# Reading a minibinder interface on HxlR, substitution by substitution

The target is HxlR, a helix-turn-helix transcriptional activator from Bacteroidota, possibly represented here by just one domain.

Target sequence: MRLLWFIIEGFQRPSELQRKIPGASSRVLNVQLKELENHELVEKIIYPVVPPKVEYFLTEFGKSLIPVIGAIGQWGDEHDQRLRTLIEKNIQP

The site is mostly helical, with some adjoining loops. It takes in the target's N-terminus, parts of the stretch from I21 to L41, and C-terminal residues between I69 and I91. The binder is an 87-residue minibinder with three helices.

Starting binder: SISRDIKSLEALISKASDYIKLYKSDLRSGEGDKKFIKQEINWYKRFNKLAKIVIKLLKKARKKGDKEEAALLRQAAGFLIIRRIIH

Structure prediction before any mutation:
């Protein structure tokens, strides 16, 4: 779903994130946001305004993953099938 | 430890299975885009297949006491964990 990538790019509101991922239902998107929060990669901020404003931000731990995510994203786009093949090769006779 | 890596992969398999169930429910109800949902289900199924293989091999390497094989498999487990989290 690449939800974390959009948060890294600066999309912070659930409505913005939903527009970036129109194929996912709002239910599944909210489950994924909760998972990211539970992993301490993002934090939710609810602003005391009317109507309430909700935004998601990277934590310091989430920011520390940016160099790793960039490398894995580039490598994974080029090598995902190869990595799977290497794992399977180590289990084949 | 090998046991920690196995527990982490098992938890991620369980979470991936939950996502598959959610997406299948959306597919049946007509929520969201069918092509996107089918691609997501396939991605989580592939992750679960690979993670189960790595778990099996980690258990085998642990039983044999093969430290070199275990170290390689722990690297593969680490990659799978990160790939899952950033998906």
């Amino acid at each position: 779903m690449r939800l974390l990538w959009f948060i890294i790019e600066g999309f912070q509101r659930p409505s913005e994130l939903q527009r970036k991922i129109p194929g996912a239902s709002s239910r599944v998107l909210n489950v994924q946001l909760k998972e990211l929060e539970n992993h301490e990669l993002v934090e939710k901020i609810i602003y005391p305004v009317v109507p309430p404003k909700v935004e998601y931000f990277l934590t310091e731990f989430g920011k520390s993953l940016i160099p790793v995510i960039g490398a894995i994203g580039q490598w994974g786009d080029e090598h995902d099938q190869r990595l799977r093949t290497l794992i399977e090769k180590n289990i084949q006779p | 430890s090998i046991s920690r890596d196995i527990k982490s992969l098992e938890a991620l398999i369980s979470k991936a299975s939950d996502y598959i169930k959610l997406y299948k429910s959306d597919l049946r109800s007509g929520e969201g885009d069918k092509k996107f949902i089918k691609q997501e289900i396939n991605w989580y199924k592939r992750f679960n297949k690979l993670a189960k293989i790595v778990i099996k091999l980690l258990k085998k390497a642990r039983k044999k006491g093969d430290k070199e094989e275990a170290a390689l498999l722990r690297q593969a487990a680490g990659f799978l964990i990160i790939r899952r989290i950033i998906h």

All structures and binding effects here come from computation, with no experimental measurement. Each round makes two binder substitutions in the parent sequence, meaning the best design so far, and is compared with that parent.

## Round 1: D26M/I82F

Binder D26, in helix 1, forms a hydrogen bond to target S25 and a salt bridge with target R27. Binder I82, in helix 3, rests against target I72.

The modelled interaction gets much weaker, and no reliable binding pose emerges. Methionine cannot replace the salt bridge, and phenylalanine may be too bulky for its spot. Either could be responsible. The parent stays.

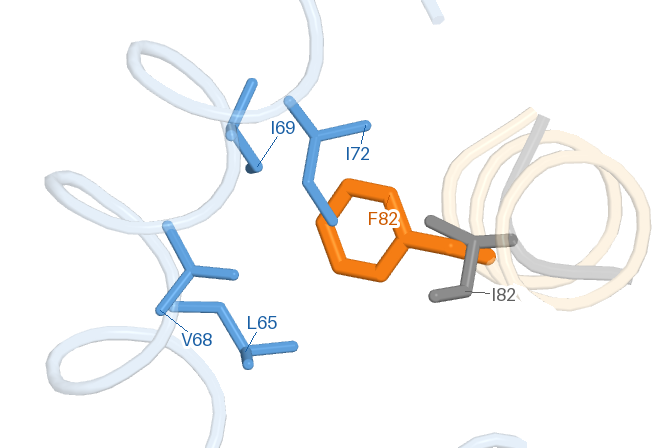
I82F beside target I69 and I72, with the old side chain in gray, the new one in orange and target residues in blue. These views use one predicted model apiece and draw its polar contacts as dashes; some don't hold up in repeat predictions, and the text doesn't count them.

## Round 2: F36L/A76E

In helix 2, binder F36 covers target loop residues I21, G23 and A24. Binder A76, in helix 3, has no consistent partner.

This pair comes out behind in the prediction and is dropped. L36 reaches only target P22 and G23. E76 makes a salt bridge with target R82, hydrogen-bonds to H79 and lies against H79 and L83. Poorer loop coverage, or a charge beside a leucine, may outweigh those new bonds.

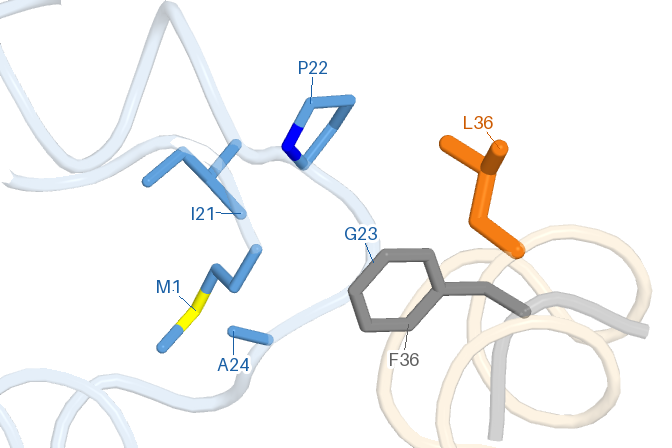
F36L at the target loop from I21 to A24.

## Round 3: Y23D/F36L

Binder Y23, in helix 1, leans on target V28, while binder F36 covers the loop around target G23.

The variant falls far behind in the prediction, with no dependable pose, and is discarded. L36 still allowed a pose in round 2, so suspicion falls on putting aspartate against a nonpolar valine, perhaps compounded by losing both aromatic rings.

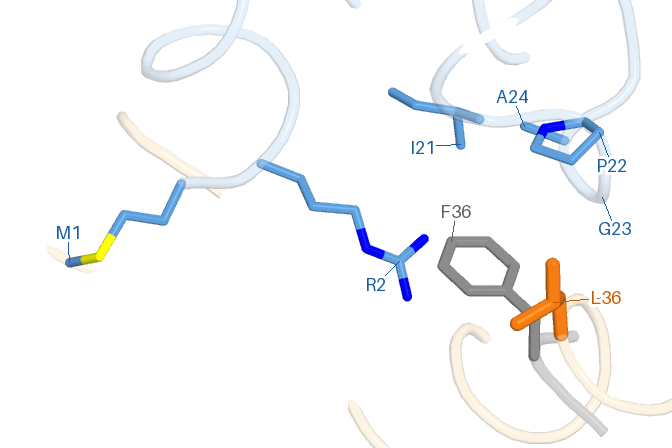
F36L shown with target M1, R2 and I21 through A24.

## Round 4: I37V/Q39S

Both positions lie in helix 2. Binder I37 just grazes target G23, and binder Q39 has no regular contact.

The modelled interaction is essentially unchanged, so the parent is retained. V37 still grazes G23 and S39 remains unengaged, as suits peripheral positions. A few contacts appear elsewhere, including a salt bridge from binder E68 to target R82, without a net benefit.

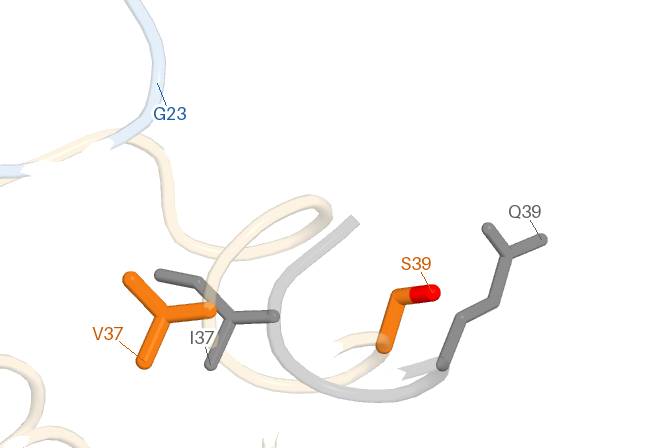
I37V/Q39S near target G23.

## Round 5: F36M/V54L

Binder F36 is again the residue on the target's G23 loop. Farther along helix 2, binder V54 only brushes target I87.

The modelled interaction becomes much weaker, no convincing pose is found, and the parent stands. Flexible methionine may cover the loop less well than a flat ring, which would agree with the leucine variants. The larger L54 could also disturb packing.

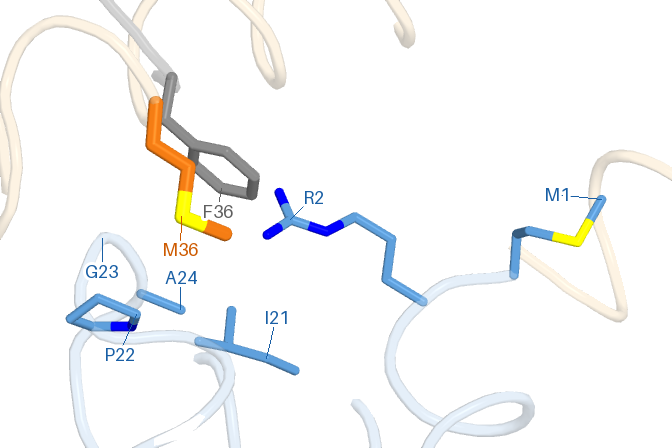
F36M next to target I21, P22, G23 and A24.

## Round 6: L50D/Q75N

Binder L50, in helix 2, makes marginal contact with target I87. Binder Q75, in helix 3, has no steady partner.

The pair comes out ahead in the prediction and becomes the parent sequence. D50 holds no consistent contact, and N75 only skims target W75, so the contacts do not explain the gain. Aspartate might suit the nearby positive charge of target R84.

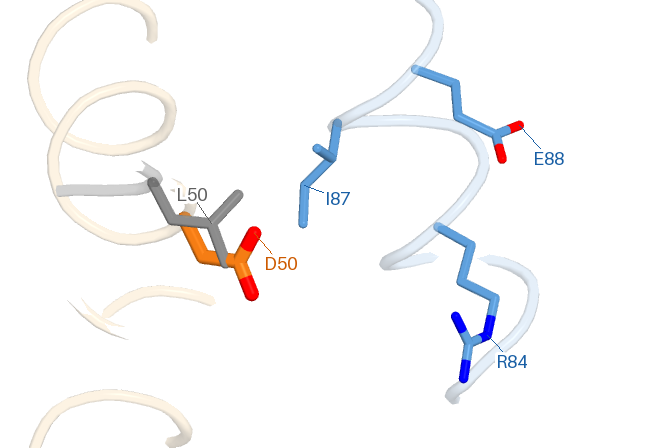
L50D with target R84, I87 and E88.

## Round 7: A76L/R84E

In helix 3, binder A76 lightly touches target L83, and binder R84 forms a salt bridge with target E35.

The modelled interaction weakens, and neither substitution is kept. L76 packs against target L83 and I87, but E84 has no partner. Although binder K15 picks up a salt bridge to target E35, binder I85 loses target H39. Placing a negative charge near E35 is a plausible cost.

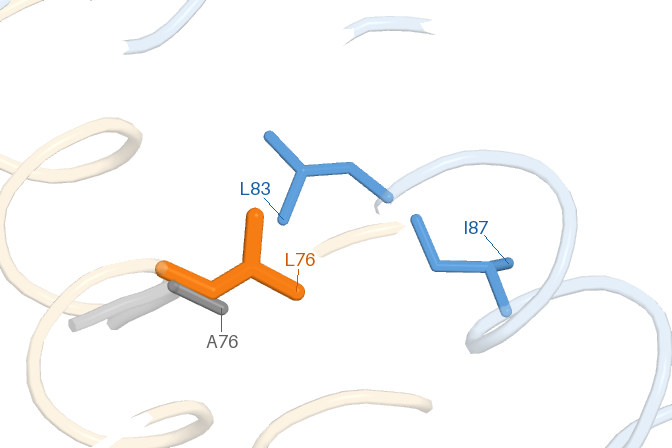
A76L facing target L83 and I87.

## Round 8: G32W/F79L

Binder G32 sits in the loop after helix 1, just within reach of target G23. Binder F79, in helix 3, nestles among target I72, W75, G76 and L83.

In the prediction this variant lands behind the parent, which stays. W32 reaches target A24 and S25, but binder D33 loses its backbone hydrogen bond and packing with target G23. L79 retains only target I72 and W75. Replacing glycine may reshape the loop, while leucine seems to underfill the hydrophobic patch.

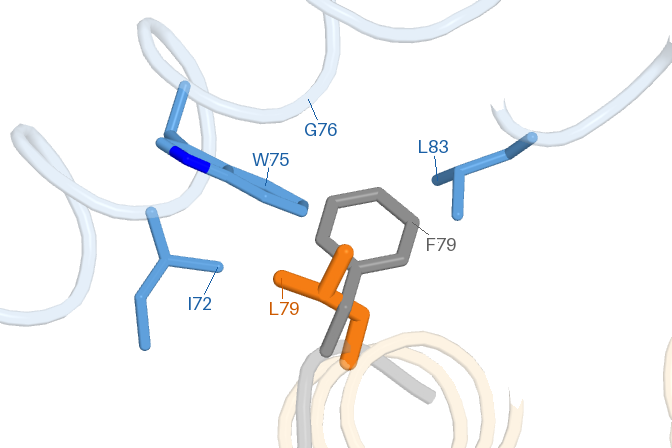
F79L among target I72, W75, G76 and L83.

## Round 9: L72F/I86T

Both positions belong to helix 3. Binder L72 contacts target L86, and binder I86 lies against target L4 and I69.

The modelled interaction gets stronger, and both substitutions are carried forward. F72 spans target W75, H79, R82, L83 and L86, while T86 keeps the isoleucine's partners. Binder D50 and A76 also settle against target I87 and L83, respectively. The ring's broad coverage is the likeliest explanation, though T86 may contribute.

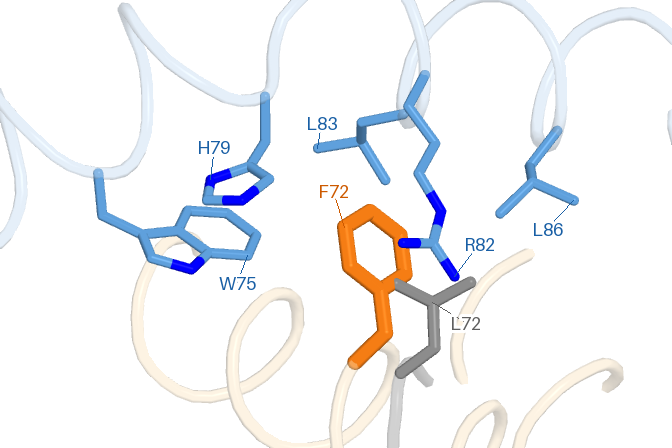
L72F with target W75, H79, R82, L83 and L86.

## Round 10: S25W/I85M

Binder S25, in helix 1, hydrogen-bonds to target R27. Binder I85, in helix 3, touches target H39 and L41.

The prediction puts this pair level with the parent, so it is not adopted. W25 packs against R27 in place of the hydrogen bond, and M85 keeps both partners. Elsewhere, binder T86 trades target L4 for W5, and binder D50 loses a salt bridge it had in the parent with target R84. The exchanges appear to balance.

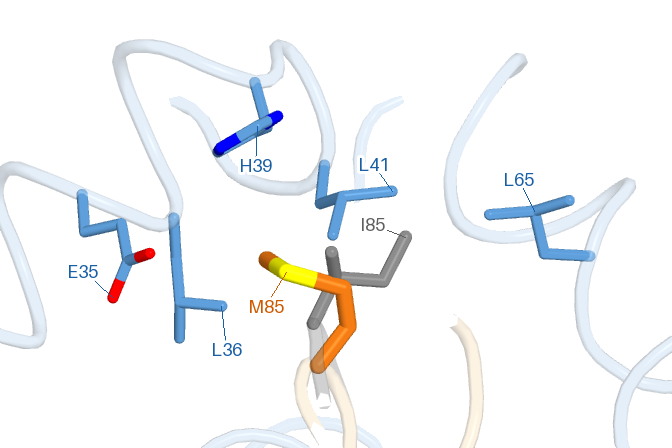
I85M near target E35, H39 and L41.

## Round 11: Y19R/E40R

Binder Y19, in helix 1, lies across target V31, Q32 and E35, hydrogen-bonding to the last two. Binder E40, in helix 2, grazes target M1.

The modelled interaction is far weaker, and the parent remains. R19 forms a salt bridge with E35 and still touches Q32, but gives up V31. R40 presses on M1, while binder H87 loses its backbone hydrogen bonds to target M1 and R2. A salt bridge seems a poor trade for tyrosine's combined packing and bonding, although disruption at the target's N-terminus could matter too.

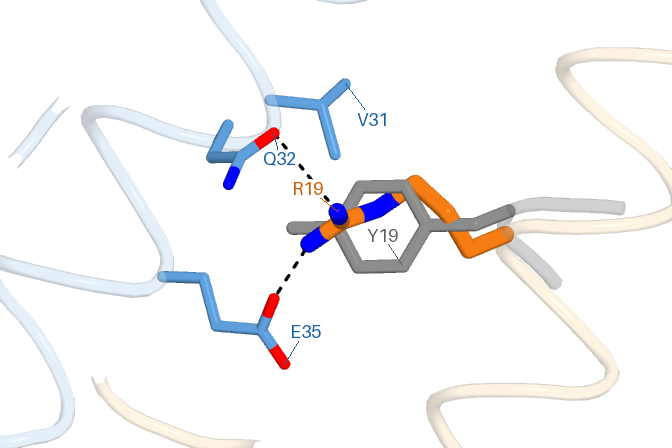
Y19R against target V31, Q32 and E35.

## Round 12: E31W/R83F

Binder loop residue E31 has only a faint contact with target S25. Binder R83, in helix 3, has no lasting contact in this parent.

These substitutions come out behind in the prediction and are left out. W31 rests on target R27, F83 finds no partner, and the salt bridge between binder D50 and target R84 disappears. Extra hydrophobic bulk probably offers little at such exposed positions.

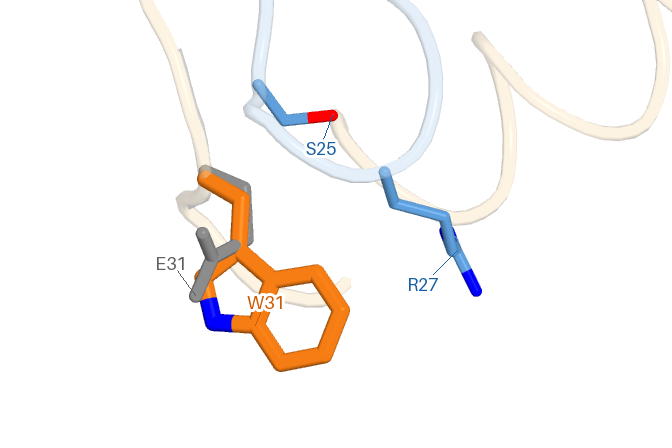
E31W beside target S25 and R27.

## Round 13: E31S/F72A

Binder E31 sits at the fringe by target S25, whereas binder F72 covers the target helix from W75 to L86.

With this pair the modelled interaction gets weaker, so the parent is kept. S31 is as marginal as the glutamate, but A72 loses all of the ring's contacts. Binder N75 and A76 also let go of target W75 and L83, respectively. As in round 9, the evidence points toward a large side chain at binder position 72.

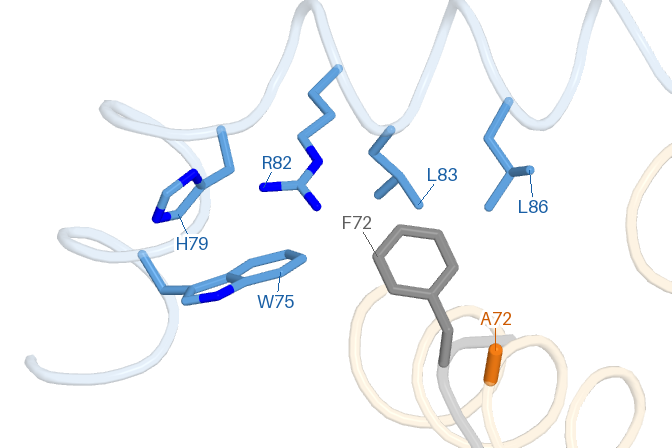
F72A opposite target W75, H79, R82, L83 and L86.

## Round 14: K49Q/I82V

Binder K49, in helix 2, lies against target I91, and binder I82 against target I72.

This variant moves ahead in the prediction and becomes the new parent. Q49 has no steady contact, while V82 touches both target I69 and I72. Binder T86 shifts from target L4 to W5, adding a backbone hydrogen bond, though binder I85 and H87 lose some contacts. A smaller residue may let helix 3 seat better, consistent with I82F in round 1, but K49Q could share the credit.

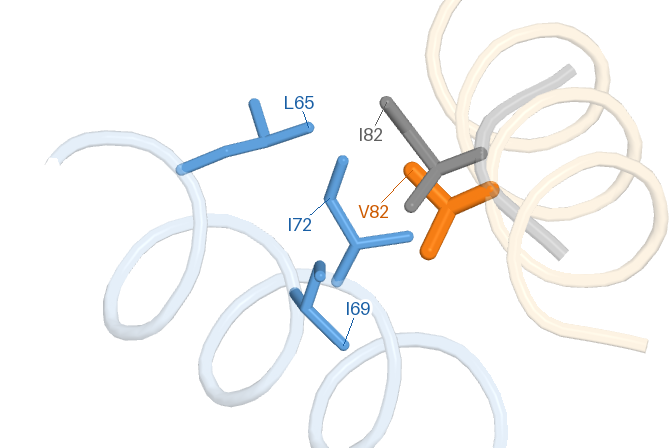
I82V with target L65, I69 and I72.

## Round 15: L22S/N75E

Binder L22, in helix 1, packs against target V31 and makes a backbone hydrogen bond to target R27. Binder N75 rests on target W75.

The modelled interaction weakens sharply, and the pair is discarded. S22 adds a hydrogen bond to R27 but loses V31, and E75 hydrogen-bonds to W75 while still packing on it. Binder S25 loses its bond to target R27, and binder T86 leaves target W5. The new polar bonds apparently cannot make up for these losses.

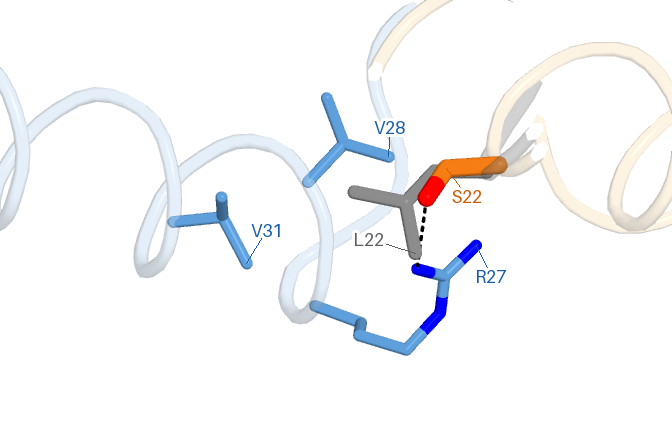
L22S near target R27, V28 and V31.

## Round 16: E31K/K56R

Binder E31 just reaches target S25, and binder K56, in helix 2, just reaches target N90.

The modelled interaction holds about steady, leaving the parent in place. K31 remains marginal despite the reversed charge. R56 hydrogen-bonds to the backbone of target N90 and touches P93, but contacts at this probably flexible chain end may be worth little.

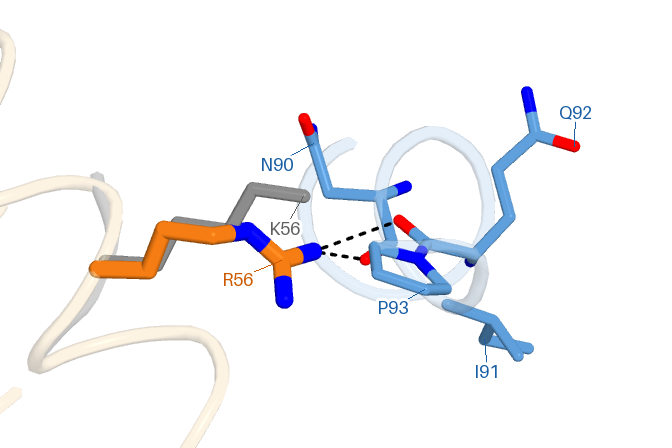
K56R alongside target N90 through P93.

## What the predictions favor against HxlR

The best design is the round 14 sequence, carrying K49Q/L50D/L72F/Q75N/I82V/I86T. It comes out far ahead of the start in the prediction, with a confidently modelled interface.

Final binder: SISRDIKSLEALISKASDYIKLYKSDLRSGEGDKKFIKQEINWYKRFNQDAKIVIKLLKKARKKGDKEEAAFLRNAAGFLIVRRITH

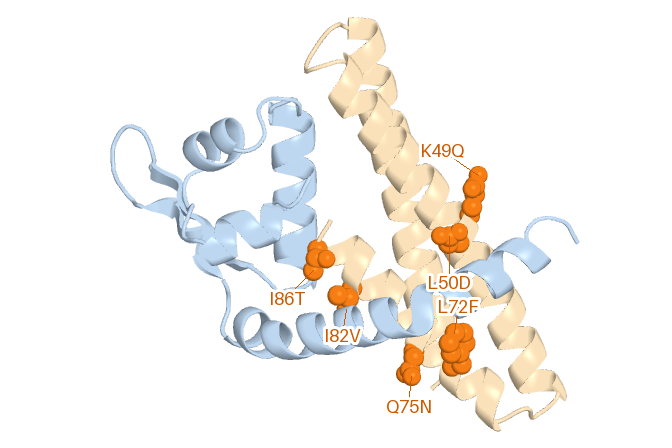
The final complex, with the target in pale blue, the binder in pale orange and side chains that differ from the start as orange spheres.

Because substitutions came in pairs, individual preferences remain inferences. On the target's C-terminal helices, the predictions favor aromatic rings at binder positions 72 and 79, both contacting target W75 and L83. They also favor a compact valine at binder 82 against target I69 and I72, with binder T86 reaching target W5.

Across the rest of the site, they favor keeping binder Y19, L22 and Y23 over target V28, V31 and Q32. Binder F36 covers the target's G23 loop, and binder D33 bonds to its backbone. Complementary charges accompany this packing: binder D26 with target R27, and binder R84 with target E35.

The predictions argue against shrinking those aromatic rings, trading hydrophobic packing for polar bonds, removing the salt-bridging charges or adding bulk at binder loop residue G32. Fringe positions such as binder 37, 39 and 56 appear tolerant but offer little predicted gain.